Design review of a minibinder against a nuclear transport factor 2 family protein

The site on this target, a nuclear transport factor 2 family protein from Mycobacteriales, posed a problem of mixed chemistry. It consisted mostly of loops, in which leucines, prolines and a methionine lay among negatively charged glutamates. A binder had to cover a surface where some groups shed water readily and others did so at a cost. Every structure and binding outcome described here was computed, and none was measured.

Target sequence: MNTDDSRVSWAPGSEEVRRAFTVFIDALNSGESQTIEALSCELAPSLPPEPGTTTVVDVRAITIEGANARVDAQTFHSAPGESASDAERINSGWNFVREAGAWKYCPLMWERGGAG

The starting design was a 71-residue minibinder that met the site with two helices. Each candidate was made from the best design so far, called the incumbent, and compared with it.

Starting sequence: NKLAKYEFKQRLKQAIGNSKMLPESSPEKRERIFKAIENALKVMGMTPEEFIEVVRKQAPEYVKYLEEYFN

The two are predicted to dock like this:
Amino acid sequence: MNTDDSRVSWAPGSEEVRRAFTVFIDALNSGESQTIEALSCELAPSLPPEPGTTTVVDVRAITIEGANARVDAQTFHSAPGESASDAERINSGWNFVREAGAWKYCPLMWERGGAG
Amino acid sequence: NKLAKYEFKQRLKQAIGNSKMLPESSPEKRERIFKAIENALKVMGMTPEEFIEVVRKQAPEYVKYLEEYFN
């Protein structure tokens, strides 16, 4: 289900990955550690997120290879009290793995150049 | 100096966090962890030697696992 005007038309499964990414970003921004951990893969270390807000400007690509997926997106991170106009936009990859019937955020997967 | 500072910090923290998982991980899980650390270091432009020195300062008890793998 899309929540804004942008849409990406792609192979089956990509909408589910897009949704997992959106839910994870919302959890990250809420700072709810239990929710973040529940949305993360077994391999993900249990670390508190950096303070502040991550904003998704654009989702550029979603790549799915079996049980692995990667969301390439333009984002920026605003520290607490920092204006969004001061934050630098970056291109970033967000890796997901299929675990227990759901796409889980898995930052330690291969991030560039496909499967390694 | 503004290049991906946030991203670099996060990847370094994640790699250190995964190193701390090594003692209790099965051989199969360790292999996945080492591959993930290698990938993170490649993206960060950090050598295994540099990473091991960071770990030595912050979490020295895990250095031996990294030295065994990276030699």

The first candidate changed alanine 36 to methionine in the binder's second helix, where the alanine rested against target Leu108. Set against the incumbent, its predicted binding was judged worse, and it was dropped. The binder could not be placed reliably on the target, so crowding by the longer side chain was only a plausible explanation.

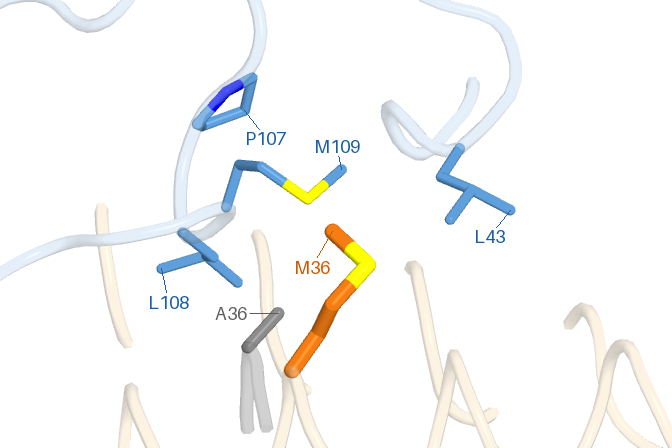
Alanine 36 to methionine, with the old side chain in gray, the new one in orange, and target Leu43, Pro107, Leu108 and Met109 in blue. Only one of the repeated predictions is pictured each time, with dashes for its possible hydrogen bonds; some don't hold up in repeat predictions, and the text doesn't count them.

The next candidate combined glutamine 14 to histidine, lysine 29 to glutamine and lysine 42 to arginine. Gln14, in the first helix, lay against target Pro45 and Pro107. In the second helix, Lys29 touched target Leu43 and formed a salt bridge with target Glu42, while Lys42 had no consistent partner. Predicted binding after these mutations was weaker, and none was kept. No dependable pose emerged. Removing the salt bridge may have hurt, but that could not be separated from the other changes.

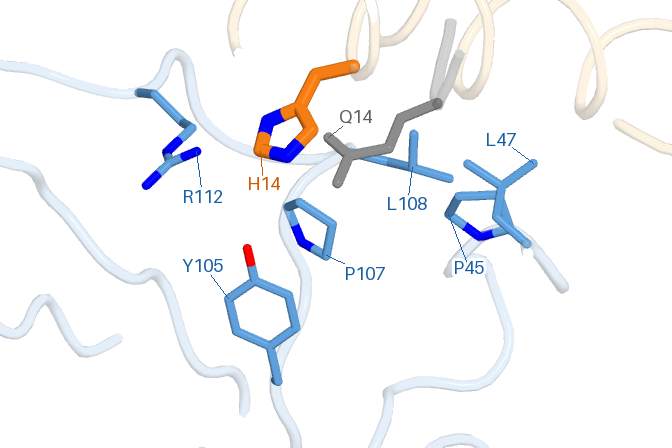
Glutamine 14 to histidine, near target Pro45, Leu47, Pro107 and Leu108.

Glutamine 10 to lysine replaced a first-helix residue that hydrogen-bonded to target Glu50. In this binder, the mutation did not appreciably alter predicted binding, and the incumbent stayed. The lysine only grazed target Trp94. Binder Tyr6 and Lys9 lost their contacts with Glu50, and binder Arg11 came near the like charge of target Arg70. These changes looked unfavorable and did not explain the even result.

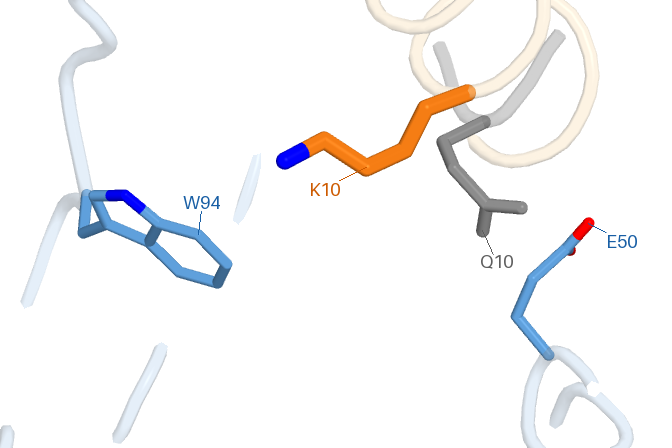
Glutamine 10 to lysine, with target Glu50 and Trp94.

Arginine 11 to tyrosine and glutamine 14 to leucine were made together in the first helix. Arg11 had formed a salt bridge with target Glu111, and Gln14 had touched target Pro45 and Pro107. The pair left the binder's modelled hold on the target tighter, and this candidate became the incumbent. Tyr11 leaned on target Leu108, while Leu14 kept both prolines and added target Leu47 and Leu108. Binder Met21 also reached Pro45, and binder Asn39 gained a hydrogen bond to the Leu108 backbone. Burying more nonpolar surface probably outweighed the lost salt bridge, although neither mutation was tested alone.

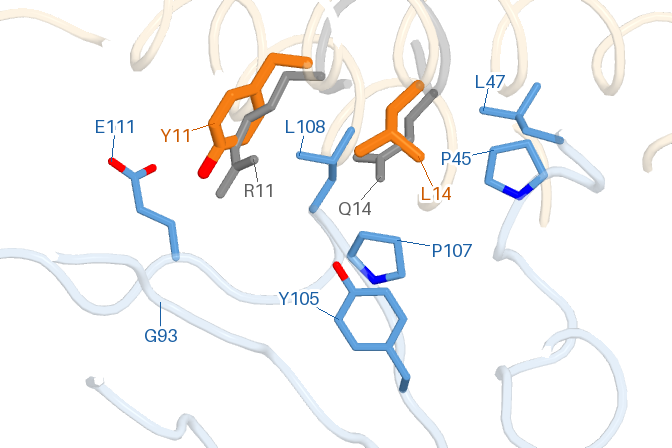
Glutamine 14 to leucine and arginine 11 to tyrosine, with target Pro45, Leu47, Pro107, Leu108 and Glu111.

Alanine 4 to serine altered a binder loop residue that brushed target Glu88 and Ile90. When it was introduced into the incumbent, predicted binding improved, and the serine was carried forward. It made the same faint contacts as the alanine, so the interface offered no clear reason for the gain.

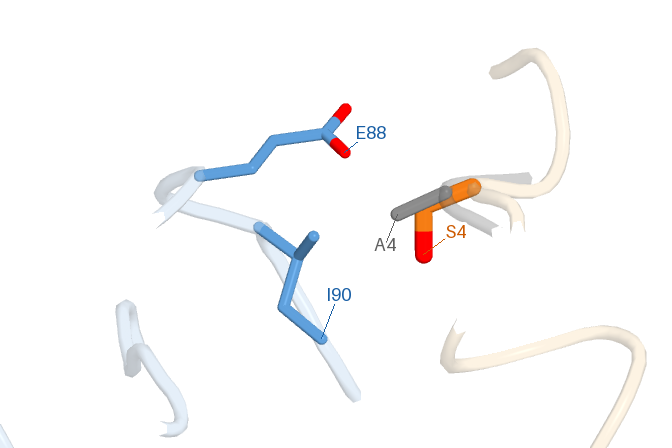
Alanine 4 to serine, beside target Glu88 and Ile90.

Another candidate paired tyrosine 11 to valine with asparagine 39 to phenylalanine. Both old residues engaged target Leu108, Tyr11 by packing and Asn39, from the second helix, by a hydrogen bond to its backbone. With these mutations, computed affinity stayed about where it was, and neither was adopted. Val11 made no lasting contact, whereas Phe39 lay against target Leu108, Trp110 and Glu111. A gain at one position may have offset a loss at the other.

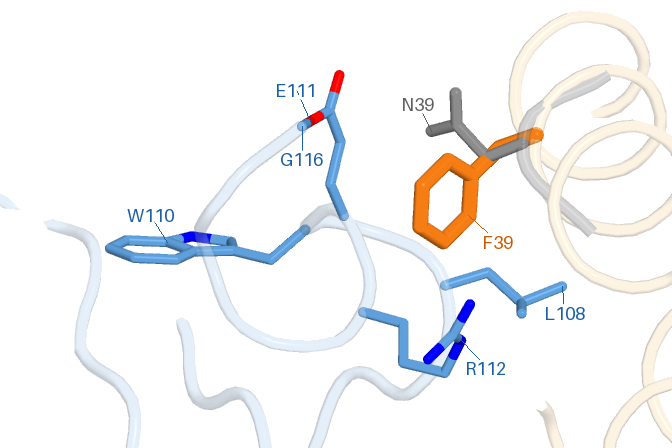
Asparagine 39 to phenylalanine, with target Leu108, Trp110 and Glu111.

Glycine 17 to tryptophan changed a first-helix position in light contact with target Pro45 and Leu47. Compared with the incumbent, the variant was predicted to bind far worse and was discarded. It had no trustworthy pose. The helix probably passed too close to the target loop there to admit a large ring system.

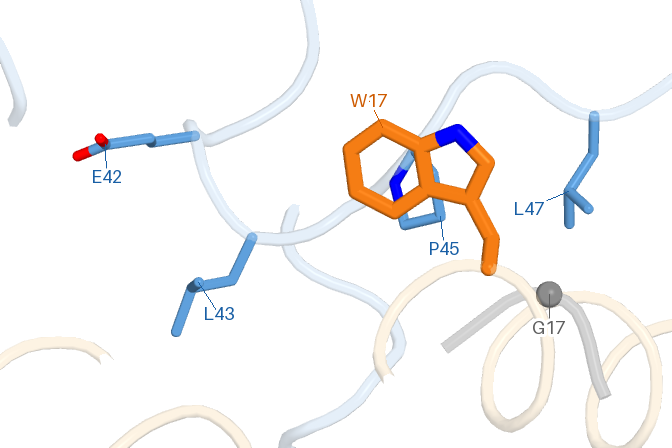
Glycine 17 to tryptophan, near target Glu42, Leu43, Pro45 and Leu47.

Lysine 9 to arginine exchanged a first-helix residue that formed a salt bridge with target Glu50. Modelled binding after the mutation was about the same, so the incumbent stood. Arginine made the same bridge, suggesting that either positive side chain could serve.

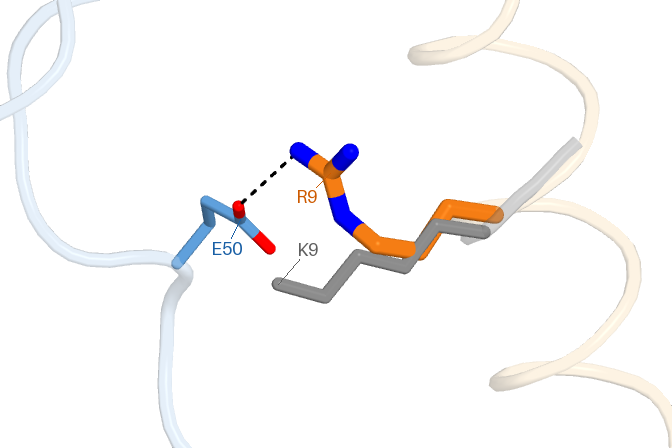
Lysine 9 to arginine, with target Glu50.

Alanine 36 to glutamate returned to the binder methyl group that sat against target Leu108. In this binder, the mutation greatly reduced predicted binding and was rejected. The complex could not be modelled with confidence. Glutamate was likely a poor match in both size and charge, since a carboxylate is costly to bury against a leucine.

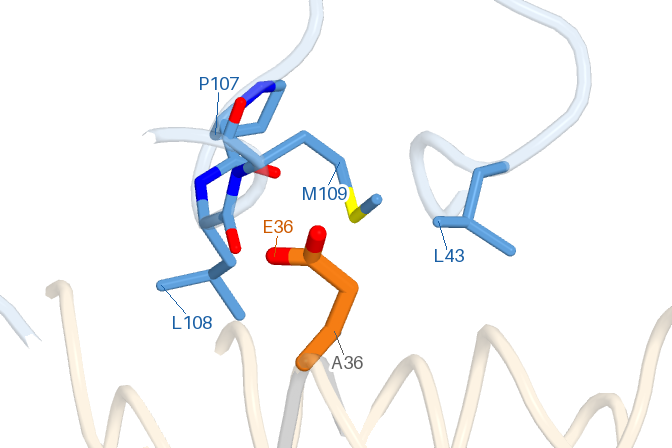
Alanine 36 to glutamate, overlaid on the earlier design's pose, with target Leu43, Pro107, Leu108 and Met109.

Isoleucine 33 to tyrosine came with alanine 36 to tryptophan, about a turn along the second helix. Ile33 had lightly touched target Leu43, and Ala36 had met target Leu108. Together they left the predicted hold on the target far looser, and both were dropped. No reliable arrangement was found. The two aromatic side chains may have held the helix off the target, though their separate effects were unknown.

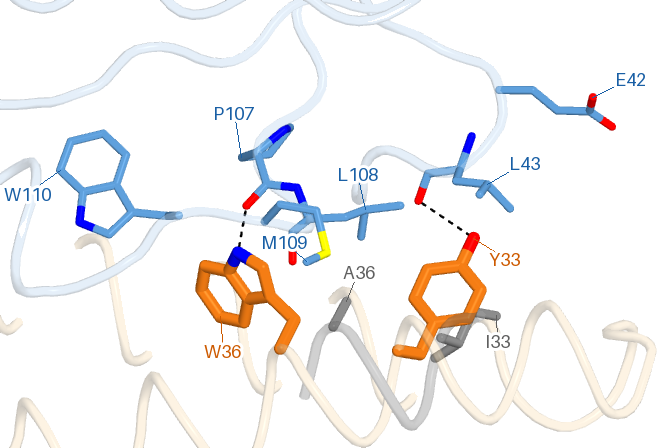
Alanine 36 to tryptophan and isoleucine 33 to tyrosine, near target Glu42, Leu43, Leu108 and Met109.

Arginine 32 to glutamate and asparagine 39 to leucine also lay in the second helix. Arg32 had rested on target Leu43, and Asn39 had hydrogen-bonded to the backbone of target Leu108. When they were introduced, computed binding declined sharply, and the incumbent was retained. The binder's position was uncertain. Repulsion from target Glu42 was one possible cause. The missing hydrogen bond was a less persuasive one by itself, because the earlier Phe39 candidate had also given it up without a net loss.

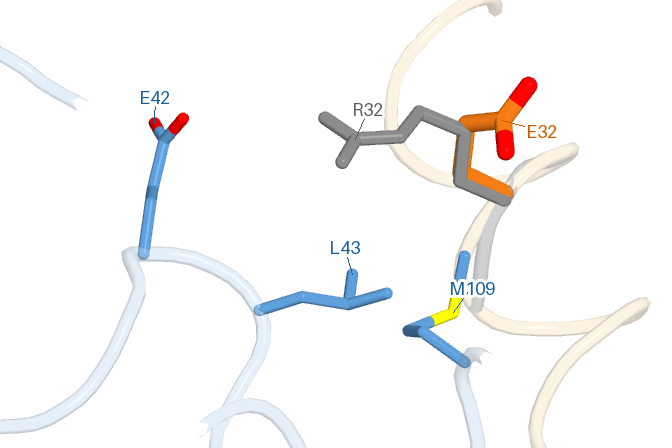
Arginine 32 to glutamate, overlaid on the earlier design's pose, with target Glu42, Leu43 and Met109.

Asparagine 18 to phenylalanine replaced a first-helix residue that touched target Pro45 and hydrogen-bonded to the backbone of target Leu43. With this mutation, predicted affinity rose, and the candidate became the incumbent. The ring kept the Pro45 contact and reached target Leu108 and Met109. Spanning the nonpolar faces of both target loops was apparently worth more than the hydrogen bond.

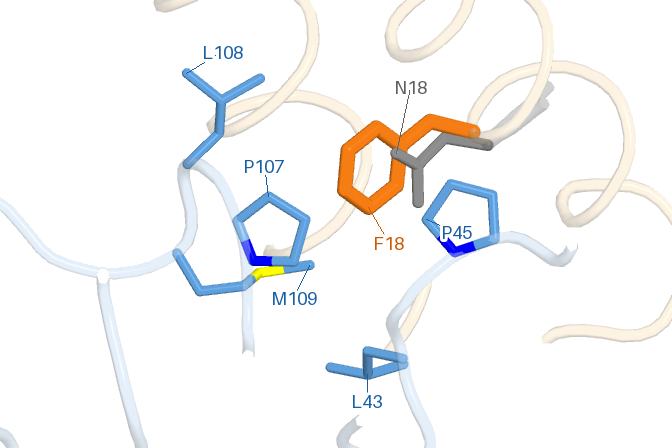
Asparagine 18 to phenylalanine, among target Leu43, Pro45, Pro107, Leu108 and Met109.

The next candidate combined lysine 9 to arginine, lysine 13 to arginine and valine 43 to lysine. Both first-helix lysines formed salt bridges with target Glu50, while binder Val43, in the second helix, had no stable contact. Against the incumbent, its predicted binding was judged better, and all three mutations were kept. Both arginines bridged to Glu50, and Arg13 also packed against target Leu47 and Glu50 and hydrogen-bonded to the backbone of target Pro48. Binder Lys43 lay along target Leu108 and paired with target Glu111, the former partner of Arg11. Since Arg9 alone had made little difference earlier, the gain probably came from Arg13, Lys43 or both.

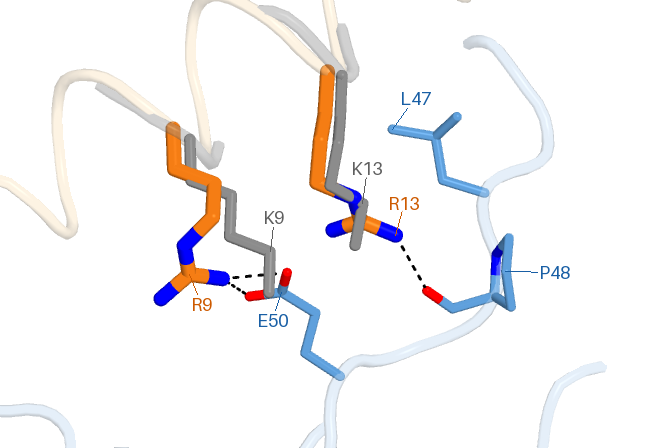
Lysine 13 to arginine and lysine 9 to arginine, with target Leu47, Pro48 and Glu50.

Alanine 36 to isoleucine changed a residue that by then touched both target Leu108 and Met109. Predicted binding after the mutation was weaker, and alanine stayed. Ile36 touched target Leu43 and Leu108 but not Met109. Binder Phe18 traded Leu108 for Leu43, Leu14 lost target Pro45, and Arg13 lost target Leu47. The branched side chain seemed to make room for itself at the expense of the first helix's packing.

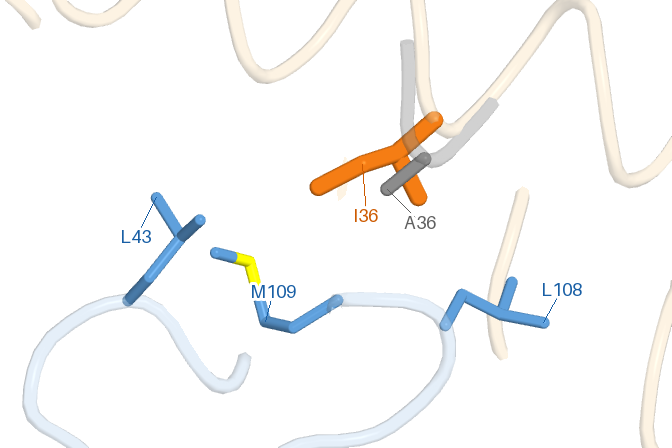
Alanine 36 to isoleucine, with target Leu43, Leu108 and Met109.

Leucine 14 to tyrosine was tried with alanine 36 to methionine. Leu14 had contacted target Pro45, Leu47, Pro107 and Leu108, and Ala36 had contacted target Leu108 and Met109. The pair left the modelled hold looser and was not kept. Tyr14 no longer reached Leu108, while Met36 kept the alanine's partners and added target Leu43. Binder Phe18 also gained Leu43, but Met21 lost it, and the salt bridges of binder Arg13 and Lys29 disappeared. The added bulk may have shifted how the binder sat.

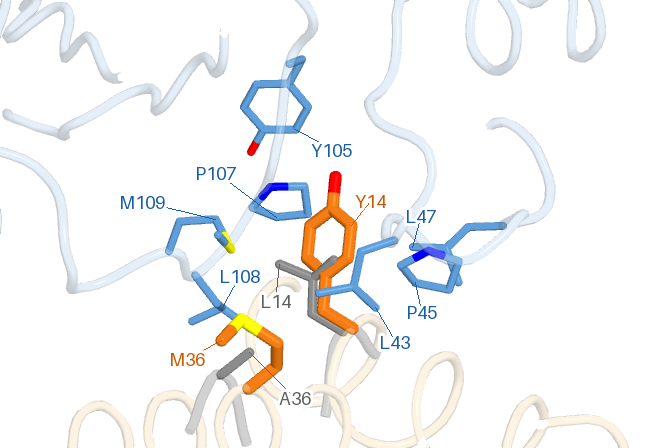
Leucine 14 to tyrosine and alanine 36 to methionine, with target Leu43, Pro45, Leu47, Pro107, Leu108 and Met109.

Tyrosine 6 to asparagine was paired with isoleucine 33 to phenylalanine. Tyr6, in the first helix, had lain against target His77, and Ile33 against target Leu43. When these entered the incumbent, predicted binding declined steeply, and both were rejected. Asn6 scarcely reached His77, while Phe33 still met Leu43. Binder Met21 lost Leu43, and target Met109 touched binder Arg32 in place of Ala36. Lost aromatic packing, crowding near Leu43 or both could have been responsible.

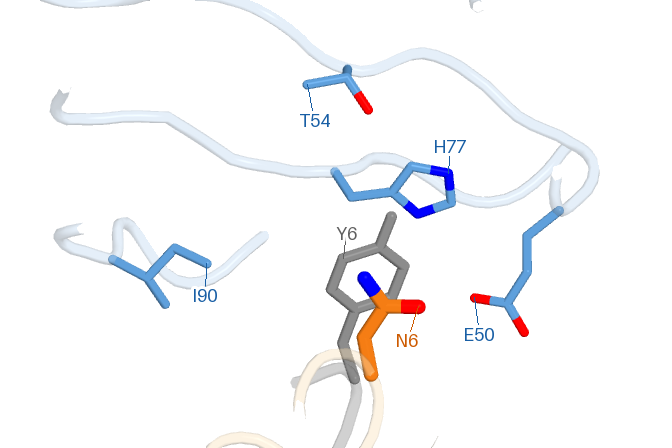
Tyrosine 6 to asparagine, near target Glu50, Thr54, His77 and Ile90.

Alanine 36 to methionine was then tried alone in this incumbent, where the alanine sat against target Leu108 and Met109. With the mutation, computed affinity fell, and the incumbent remained. Met36 kept both contacts, but binder Phe18 lost those same two residues, and binder Lys29 lost its bridge to target Glu42. The methionine appeared to compete with the ring for one patch of surface.

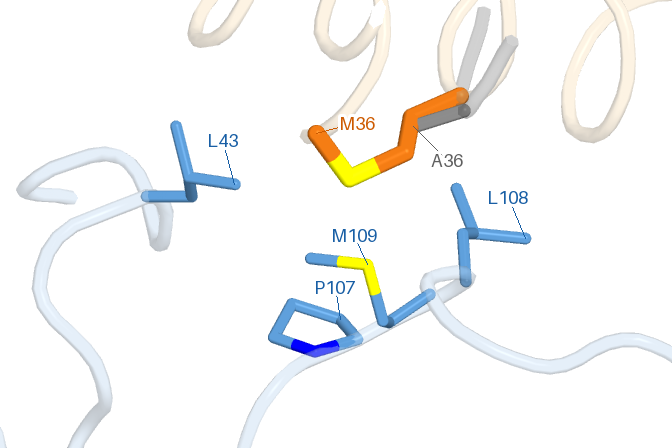
Alanine 36 to methionine, with target Leu43, Pro107, Leu108 and Met109.

The best design overall carried alanine 4 to serine, lysine 9 to arginine, arginine 11 to tyrosine, lysine 13 to arginine, glutamine 14 to leucine, asparagine 18 to phenylalanine and valine 43 to lysine. It was predicted to bind far better than the starting design, with a confidently modelled interface.

Final sequence: NKLSKYEFRQYLRLAIGFSKMLPESSPEKRERIFKAIENALKKMGMTPEEFIEVVRKQAPEYVKYLEEYFN

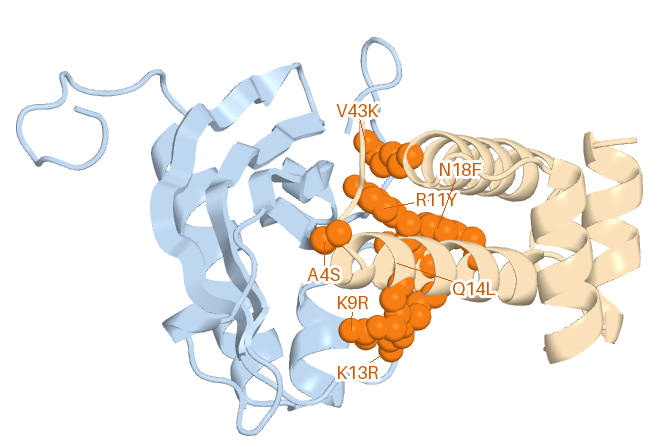
The final complex, with the target in pale blue, the binder in pale orange and the side chains that differ from the start as orange spheres.

The predictions favored a binder that covered the nonpolar patch formed by target Leu43, Pro45, Leu47, Pro107, Leu108 and Met109. Binder Leu14 and Phe18 each spanned the two loops, supported by Tyr11, Met21, Ile33 and Ala40. Around that center, the favored design met the target's glutamates with long, positive side chains: Arg9 and Arg13 at Glu50, Lys29 at Glu42, and Lys43 at Glu111. It also kept binder Tyr6 against target His77 and carried Ser4, whose benefit went unexplained. Binder positions 9 and 10 tolerated the substitutions tried, as did 11 and 39 when changed together to valine and phenylalanine.

The predictions disfavored bulk where the helices seemed already close to the target. Every candidate that enlarged binder Ala36 fared worse, and tryptophan in place of Gly17 fared far worse. Aromatic residues at binder positions 14 and 33, a negative charge at 32 and loss of the ring at 6 also warranted caution, although each was seen only in combination. A larger side chain appeared to help when it reached additional surface without displacing its neighbors' contacts.